Client: The target is an ESAT-6-like protein from Bacillota, possibly one domain of it: MAREWSVTTESVKRSSERIGELVSKYQTEYEKLYTEAQALRSAKWTGIASDTFNKKLEEYKTAFEELRDVMNNYQEFLKNAAEHYEQVENRLQEEAGNLRG

The starting minibinder is: MGEFMKKIVKIMISILTELDDDEEVKRAIKKIKKLAEEEDVEAMIEAMEEFIKMLKKIFKKLRKEKEKE

Structure prediction before any mutation:
Amino acid sequence: MAREWSVTTESVKRSSERIGELVSKYQTEYEKLYTEAQALRSAKWTGIASDTFNKKLEEYKTAFEELRDVMNNYQEFLKNAAEHYEQVENRLQEEAGNLRG
Amino acid sequence: MGEFMKKIVKIMISILTELDDDEEVKRAIKKIKKLAEEEDVEAMIEAMEEFIKMLKKIFKKLRKEKEKE
């Protein structure tokens, strides 16, 4: 019975999709931060924290993007694993048919 | 797969530590580290959710402080 194979494949697909949703939410949250920072510069927001905050935002941007990239790579790894399971399942069905033939 | 999880967790903790260091952030970091030890996909998803939740709280706190200025 291939049900365990199907459940494992669906679980990996579902996890890949959930991670994709989380990466999208994550990217939305940090992009809001940079949009707000640009709007505050235009609105002449000043004060001691403004220059320090902007400098930290530039330092954080690389980290935010690196995390996004690693999460995307993890999502792709799980997606490829699910596709691999599907290919193996198809070959096992073909091999079972060949053994009967 | 352990390598992806370790790198993701390292960067998440680094980001949280640099943005804020209050007690709620420290608890989130501890929870994320504990989840990462399980080396499980579902635990990793939960760690990402905790990270995003904490990030939203930090950004909301920053906006509140700016509104007072």
């Amino acid at each position: 019975m291939a049900r365990e194979w199907s459940v494992t494949t669906e679980s990996v697909k579902r996890s890949s999709e959930r991670i994709g949703e989380l990466v999208s939410k994550y990217q939305t949250e940090y992009e809001k931060l940079y949009t707000e920072a640009q709007a505050l510069r235009s609105a002449k927001w000043t004060g001691i924290a403004s220059d320090t905050f902007n400098k930290k935002l530039e330092e954080y941007k690389t980290a935010f993007e690196e995390l996004r990239d690693v999460m995307n790579n993890y999502q792709e790894f799980l997606k490829n694993a699910a596709e691999h399971y599907e290919q193996v399942e198809n070959r096992l069905q073909e091999e079972a048919g060949n053994l009967r033939g | 797969m352990g390598e992806f999880m370790k790198k993701i967790v390292k960067i998440m903790i680094s980001i949280l530590t640099e943005l804020d260091d209050d007690e709620e952030v420290k608890r989130a970091i501890k929870k994320i580290k504990k989840l990462a030890e399980e080396e499980d996909v579902e635990a990793m998803i939960e760690a990402m959710e905790e990270f995003i939740k904490m990030l939203k709280k930090i950004f909301k706190k920053l906006r509140k402080e700016k509104e007072k200025e």

All structures and binding effects here are predicted rather than measured.

What happens with isoleucine 15 to serine and glutamate 18 to methionine? The binder's Ile15 touches target Ala63 and Phe64, while Glu18 lies against target Tyr60 and hydrogen-bonds to it through backbone.

Consultant: Predicted affinity falls sharply, and no reliable pose emerges. A small polar serine probably covers that hydrophobic patch poorly, though either replacement could be responsible.

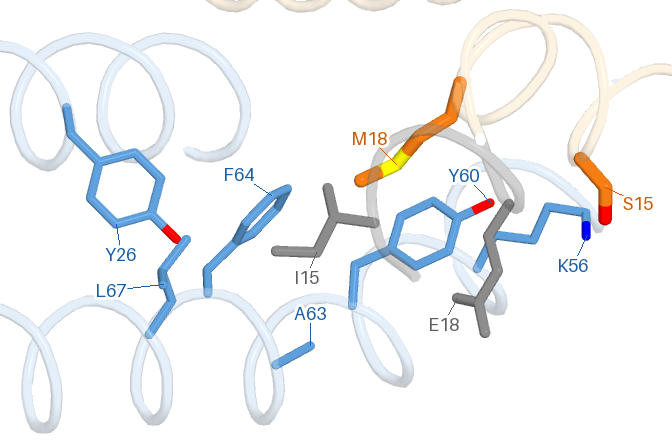
Isoleucine 15 to serine and glutamate 18 to methionine, overlaid on the earlier pose near target Tyr60, Ala63 and Phe64, with old side chains gray, new ones orange and target residues blue. These views use one predicted model apiece and draw its polar contacts as dashes; the text goes by what most predictions agree on, which may be fewer bonds.

Client: What about methionine 48 to valine with arginine 63 to threonine? Met48 touches target Ile19, Leu22, Met71 and Tyr74, and Arg63 forms a salt bridge with target Glu36.

Consultant: The modelled interaction gets weaker. Valine reaches only Leu22 and Met71, and threonine touches Glu36 without pairing charges. Shorter reach and the lost bridge may both matter.

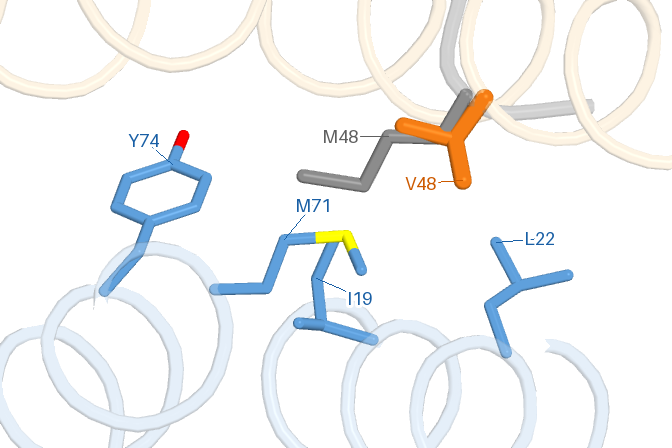
Methionine 48 to valine, with target Ile19, Leu22, Met71 and Tyr74.

Client: And methionine 1 to tyrosine with phenylalanine 59 to glycine? Met1 rests on target Tyr74 and Phe77, and Phe59 on target Leu33.

Consultant: Predicted affinity falls. Tyrosine keeps only Phe77, and glycine hardly grazes the target. Binder Glu18 also moves its hydrogen bond to target Lys56 and approaches the like-charged target Glu59. Glycine removes packing and tends to loosen helices, which may contribute.

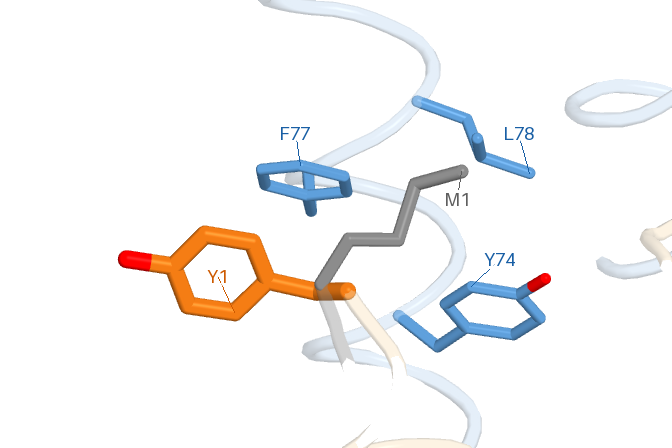
Methionine 1 to tyrosine, with target Tyr74, Phe77 and Leu78.

Client: Take isoleucine 8 to valine and lysine 56 to arginine. Ile8 sits against target Leu67, Val70, Met71 and Tyr74, and binder Lys56 against target Glu29.

Consultant: The modelled interaction gets much weaker, leaving the pose uncertain. Arginine preserves the charge, so I suspect that valine underfills the hydrophobic site, but the pair cannot establish that.

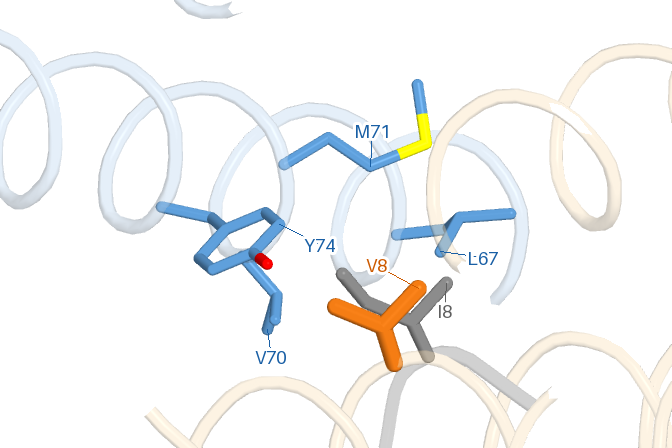
Isoleucine 8 to valine, with target Leu67, Val70, Met71 and Tyr74.

Client: How about isoleucine 45 to threonine and glutamate 49 to aspartate? Ile45 meets target Ser15, Arg18 and Ile19, and Glu49 meets target Leu22.

Consultant: There is a large fall in predicted affinity and no dependable pose. Threonine adds polarity beside Ile19, while aspartate is shorter and less suited to a helix. Either could hurt.

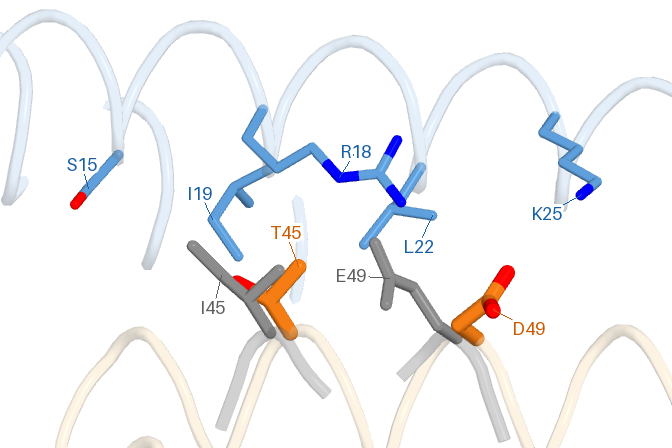
Isoleucine 45 to threonine and glutamate 49 to aspartate, with target Ser15, Arg18, Ile19, Leu22 and Lys25.

Client: Suppose those same residues 45 and 56 become isoleucine 45 to valine and lysine 56 to arginine, with Ile45 starting against target Ser15, Arg18 and Ile19, and Lys56 against target Glu29.

Consultant: Predicted affinity holds about level. Valine keeps all those neighbors, and arginine forms a salt bridge with Glu29, while binder Met48 loses target Leu22. A smaller branched hydrophobe seems acceptable at 45, but the starting sequence remains the best design so far.

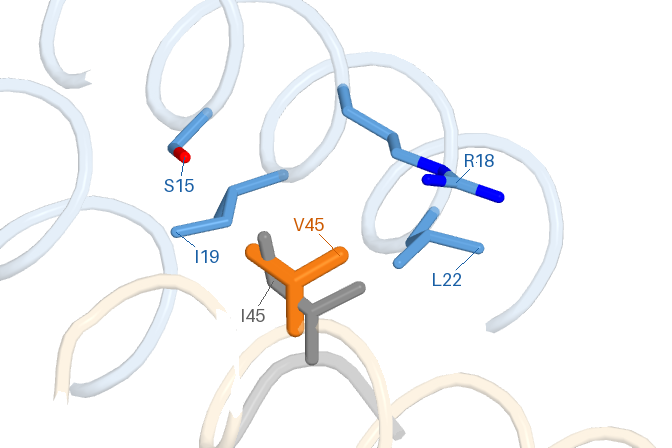
Isoleucine 45 to valine, with target Ser15, Arg18, Ile19 and Leu22.

Client: What of leucine 19 to serine with isoleucine 45 to glutamate? Binder Leu19 touches target Tyr60, and Ile45 the target's Ser15, Arg18 and Ile19.

Consultant: The modelled interaction gets far weaker, with no trustworthy pose. Glutamate might seem a partner for Arg18, but both replacements remove hydrophobic surface, plausibly the greater cost.

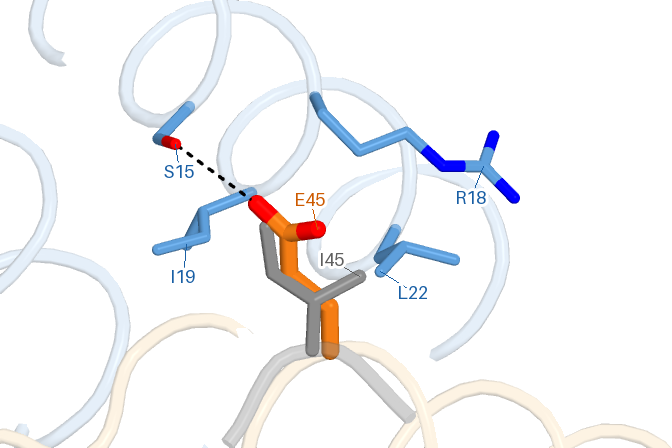
Isoleucine 45 to glutamate, with target Ser15, Arg18, Ile19 and Leu22.

Client: And isoleucine 45 to tryptophan with arginine 63 to histidine? Ile45 occupies that same site beside target Ile19, and Arg63 pairs with target Glu36.

Consultant: Predicted affinity falls steeply, and the binder's placement is unclear. Tryptophan may be too bulky here, and mostly neutral histidine is a poor substitute in a salt bridge.

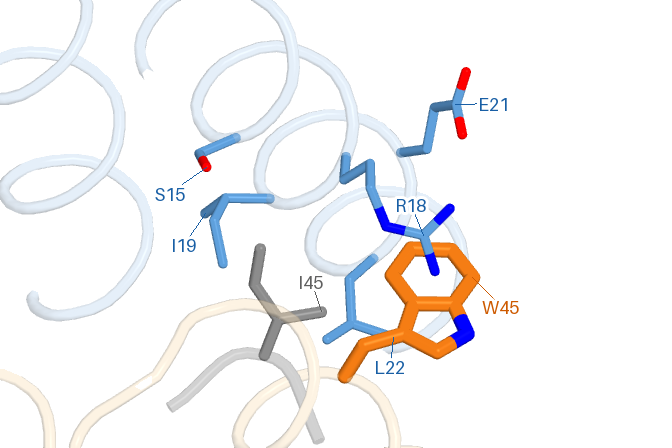
Isoleucine 45 to tryptophan, with target Ser15, Arg18, Ile19, Glu21 and Leu22.

Client: Consider isoleucine 8 to valine with valine 41 to isoleucine. Ile8 spans target Leu67, Val70, Met71 and Tyr74, and Val41 touches target Leu78.

Consultant: This variant has a weaker modelled interaction. Ile41 keeps Leu78, but Val8 loses Leu67 and Tyr74. That supports the idea that valine is too short at 8, without isolating it.

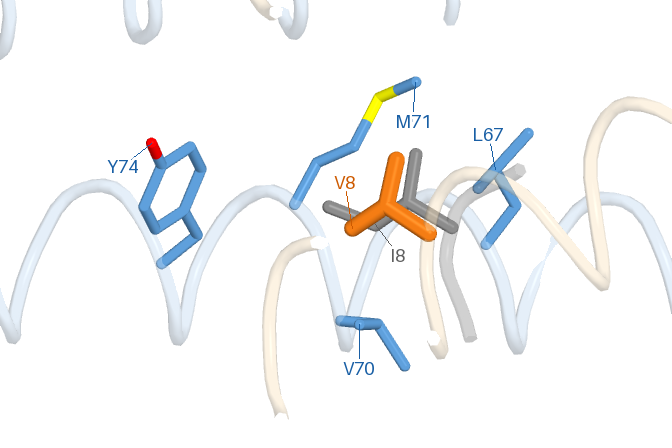
Isoleucine 8 to valine, with target Leu67, Val70, Met71 and Tyr74.

Client: What about isoleucine 8 to leucine and arginine 63 to glutamate? Ile8 has those same hydrophobic neighbors, and Arg63 its bridge to target Glu36.

Consultant: Predicted affinity falls a long way, with no credible pose. Glutamate could repel Glu36, and leucine's different branching may disturb the fit at 8.

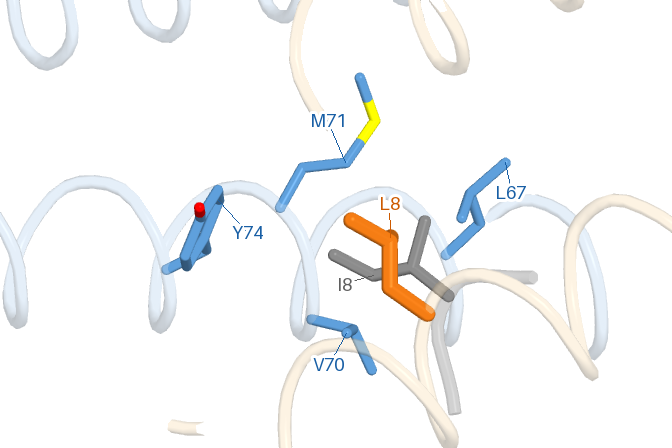
Isoleucine 8 to leucine, with target Leu67, Val70, Met71 and Tyr74.

Client: And isoleucine 11 to proline with glutamate 49 to aspartate? Ile11 lies against target Glu66 and Leu67, and Glu49 against target Leu22.

Consultant: The modelled interaction gets much weaker, and the pose is unresolved. Proline probably disrupts the binder's first helix, although Asp49 also appeared in an earlier variant that fared badly.

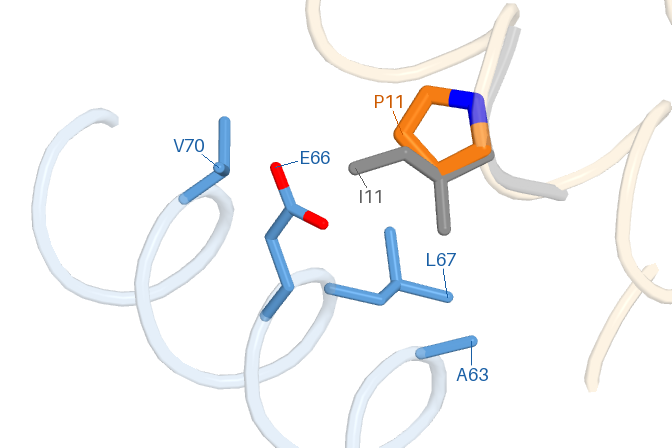
Isoleucine 11 to proline, overlaid on the earlier pose, with target Ala63, Glu66, Leu67 and Val70.

Client: How does isoleucine 11 to asparagine fare with valine 41 to phenylalanine? Ile11 contacts target Glu66 and Leu67, and Val41 target Leu78.

Consultant: A large fall in predicted affinity follows, without a reliable pose. Asparagine puts a polar group beside Leu67, and phenylalanine may crowd the space around Leu78.

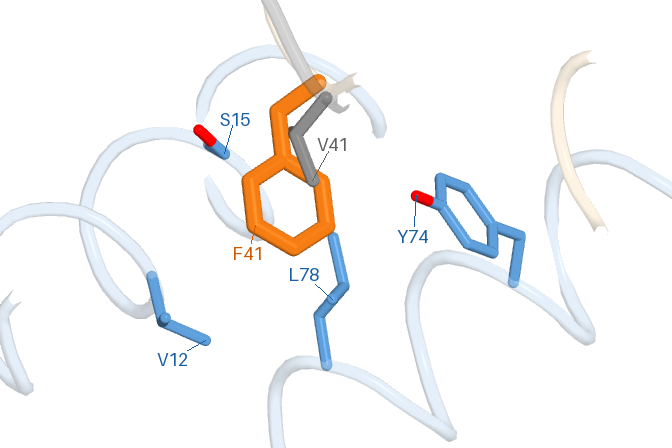
Valine 41 to phenylalanine, with target Val12, Ser15, Tyr74 and Leu78.

Client: Take isoleucine 8 to leucine with glutamate 69 to arginine. Ile8 contacts target Leu67, Val70, Met71 and Tyr74, while Glu69, at the binder's tail, only brushes target Trp45.

Consultant: Predicted affinity falls. Leu8 loses Leu67, and Arg69 makes no lasting contact. Because the tail is peripheral, the altered shape at 8 is the likelier cause.

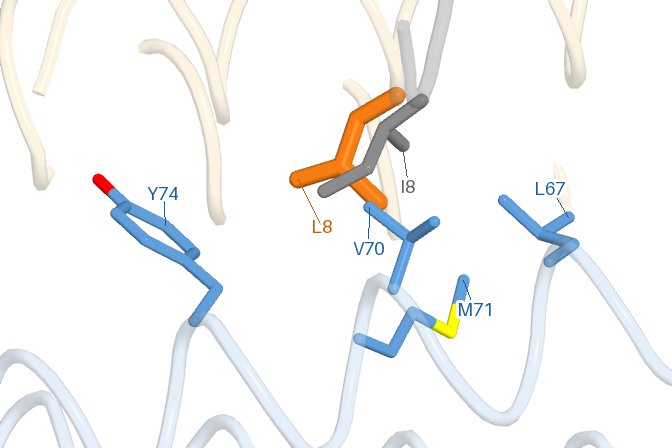
Isoleucine 8 to leucine, with target Leu67, Val70, Met71 and Tyr74.

Client: What about glutamate 18 to valine and lysine 66 to leucine? Glu18 touches and hydrogen-bonds to target Tyr60, and Lys66 lies on target Leu40, Trp45 and Phe53.

Consultant: The modelled interaction gets stronger, making this the best design so far and the base for what follows. Val18 touches Tyr60 without the hydrogen bond, and Leu66 keeps Leu40 and Phe53. Both replacements remove a charge from beside nonpolar surfaces, which may lower the cost of shedding water. Neither can take sole credit.

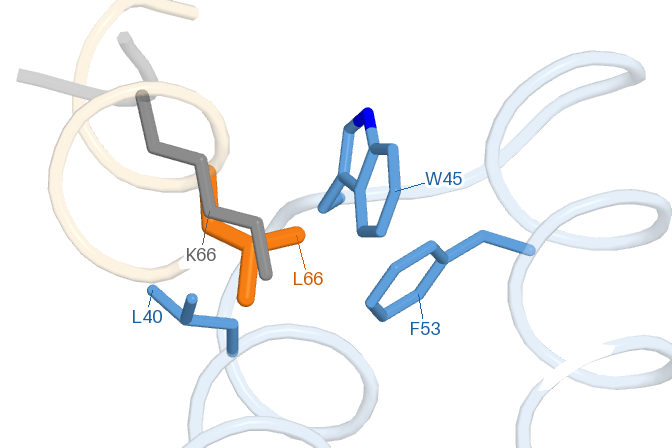
Lysine 66 to leucine, with target Leu40, Trp45 and Phe53.

Client: Now take isoleucine 8 to leucine with isoleucine 11 to alanine. Both isoleucines touch target Leu67; Ile8 also meets target Val70, Met71 and Tyr74, and Ile11 target Glu66.

Consultant: Predicted affinity falls heavily. Leu8 again loses Leu67, Ala11 keeps only Leu67, and binder Lys7 loses its salt bridge to target Glu66. These neighboring helical turns probably support each other's packing.

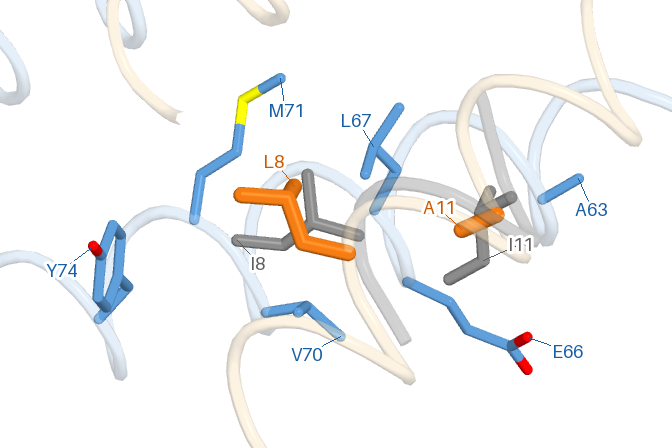
Isoleucine 8 to leucine and isoleucine 11 to alanine, with target Ala63, Glu66, Leu67, Val70, Met71 and Tyr74.

Client: And isoleucine 45 to leucine with phenylalanine 51 to glutamine? Ile45 touches target Ser15, Arg18 and Ile19, and Phe51 target Tyr26 and Leu67.

Consultant: The modelled interaction gets far weaker, with no convincing pose. Glutamine takes away a ring that contacts both target helices, a plausible cause, though leucine may also fit poorly at 45.

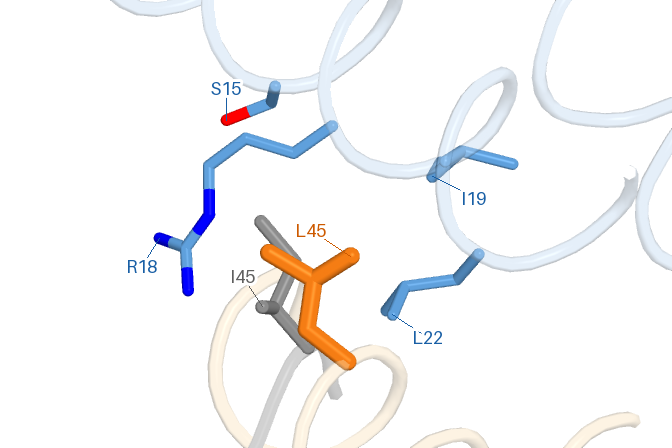
Isoleucine 45 to leucine, with target Ser15, Arg18, Ile19 and Leu22.

Client: What about phenylalanine 59 to arginine and leucine 66 to alanine? Phe59 now touches target Glu29, Tyr30, Leu33 and Phe64, and Leu66 target Leu40 and Phe53.

Consultant: Predicted affinity rises, and this becomes the best design so far. Arg59 forms salt bridges with target Glu29 and Glu36 and still lies against Leu33, despite the nearby positive charge of target Lys32. Ala66 keeps only Leu40, and binder Val18 gains a backbone hydrogen bond to target Lys56. Arginine's long stem and charged tip seem suited to this mixed surface, though its contribution is not isolated.

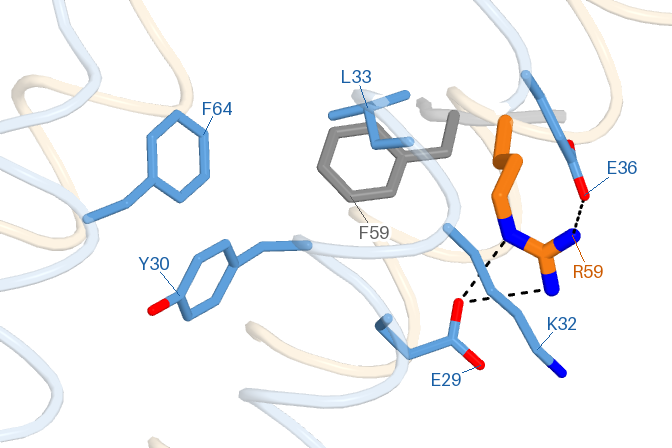
Phenylalanine 59 to arginine, with target Glu29, Tyr30, Lys32, Leu33, Glu36 and Phe64.

Client: From there, how about lysine 56 to arginine and arginine 63 to lysine? Binder Lys56 touches target Glu29, and Arg63 now scarcely reaches target Glu36.

Consultant: The modelled interaction is essentially unchanged, so neither is carried forward. Arg56 bridges to Glu29, and Lys63 stays marginal. As before, that extra bridge brings no evident gain, perhaps because water competes for it.

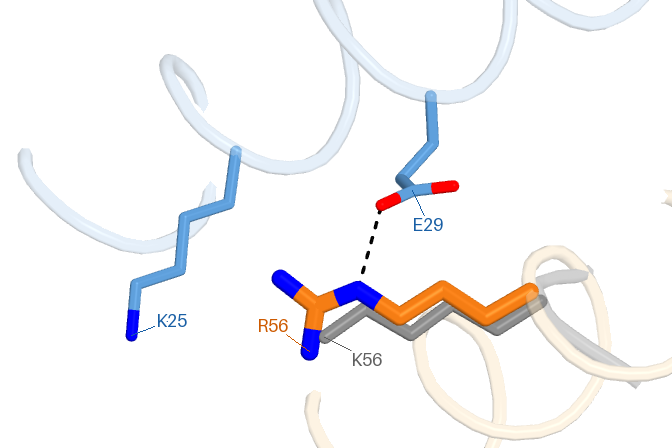
Lysine 56 to arginine, with target Lys25 and Glu29.

Client: And valine 18 to aspartate with phenylalanine 51 to valine? Val18 touches target Tyr60 and Lys56, hydrogen-bonding to the latter through backbone, and Phe51 spans target Tyr26 and Leu67.

Consultant: Predicted affinity falls sharply. Asp18 forms a salt bridge with target Lys56 and a hydrogen bond with Tyr60, but Val51 loses Leu67. The new polar contacts apparently cannot repay the lost hydrophobic packing.

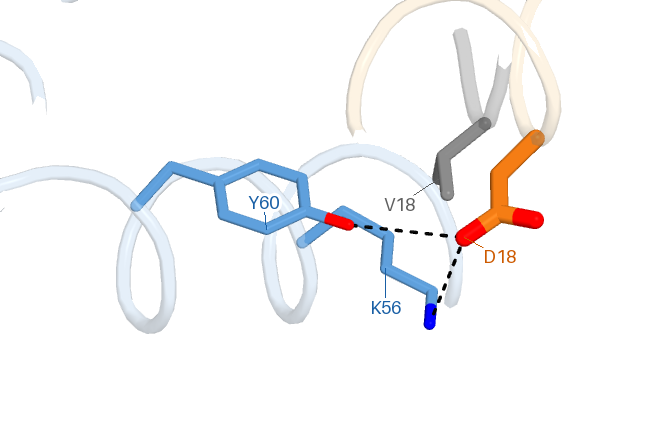
Valine 18 to aspartate, with the old binder overlaid on the new pose beside target Lys56 and Tyr60.

Client: Which design is best overall?

Consultant: The one with glutamate 18 to valine, phenylalanine 59 to arginine and lysine 66 to alanine. Its predicted affinity is far above the starting design's, and its interface is modelled with confidence. Its sequence is: MGEFMKKIVKIMISILTVLDDDEEVKRAIKKIKKLAEEEDVEAMIEAMEEFIKMLKKIRKKLRKEAEKE

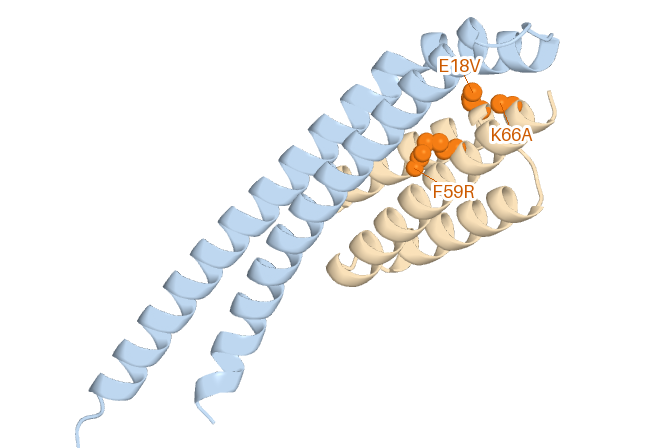
The whole final complex, with the target pale blue, the binder pale orange and side chains that differ from the start as orange spheres.

Client: What does this target want from a binder?

Consultant: The predictions favor two helices presenting closely fitted hydrophobic side chains, with the caution that every replacement came in a pair. On the binder's first helix, they favor isoleucine at 8, 11 and 15, along the target surface from Ala63 to Tyr74, and valine at 18 beside target Tyr60. On its third helix, they favor isoleucine or valine at 45 by target Ile19, a long methionine at 48, and phenylalanine at 51 across target Tyr26 and Leu67. Arginine at 59 suits target Glu29 and Glu36, and a nonpolar residue as small as alanine serves at 66.

They disfavor shrinking or reshaping Ile8, putting polar residues in the hydrophobic center, bulky rings at 41 or 45, and proline or glycine within the contacting helices. An added salt bridge is no reason to give up good packing.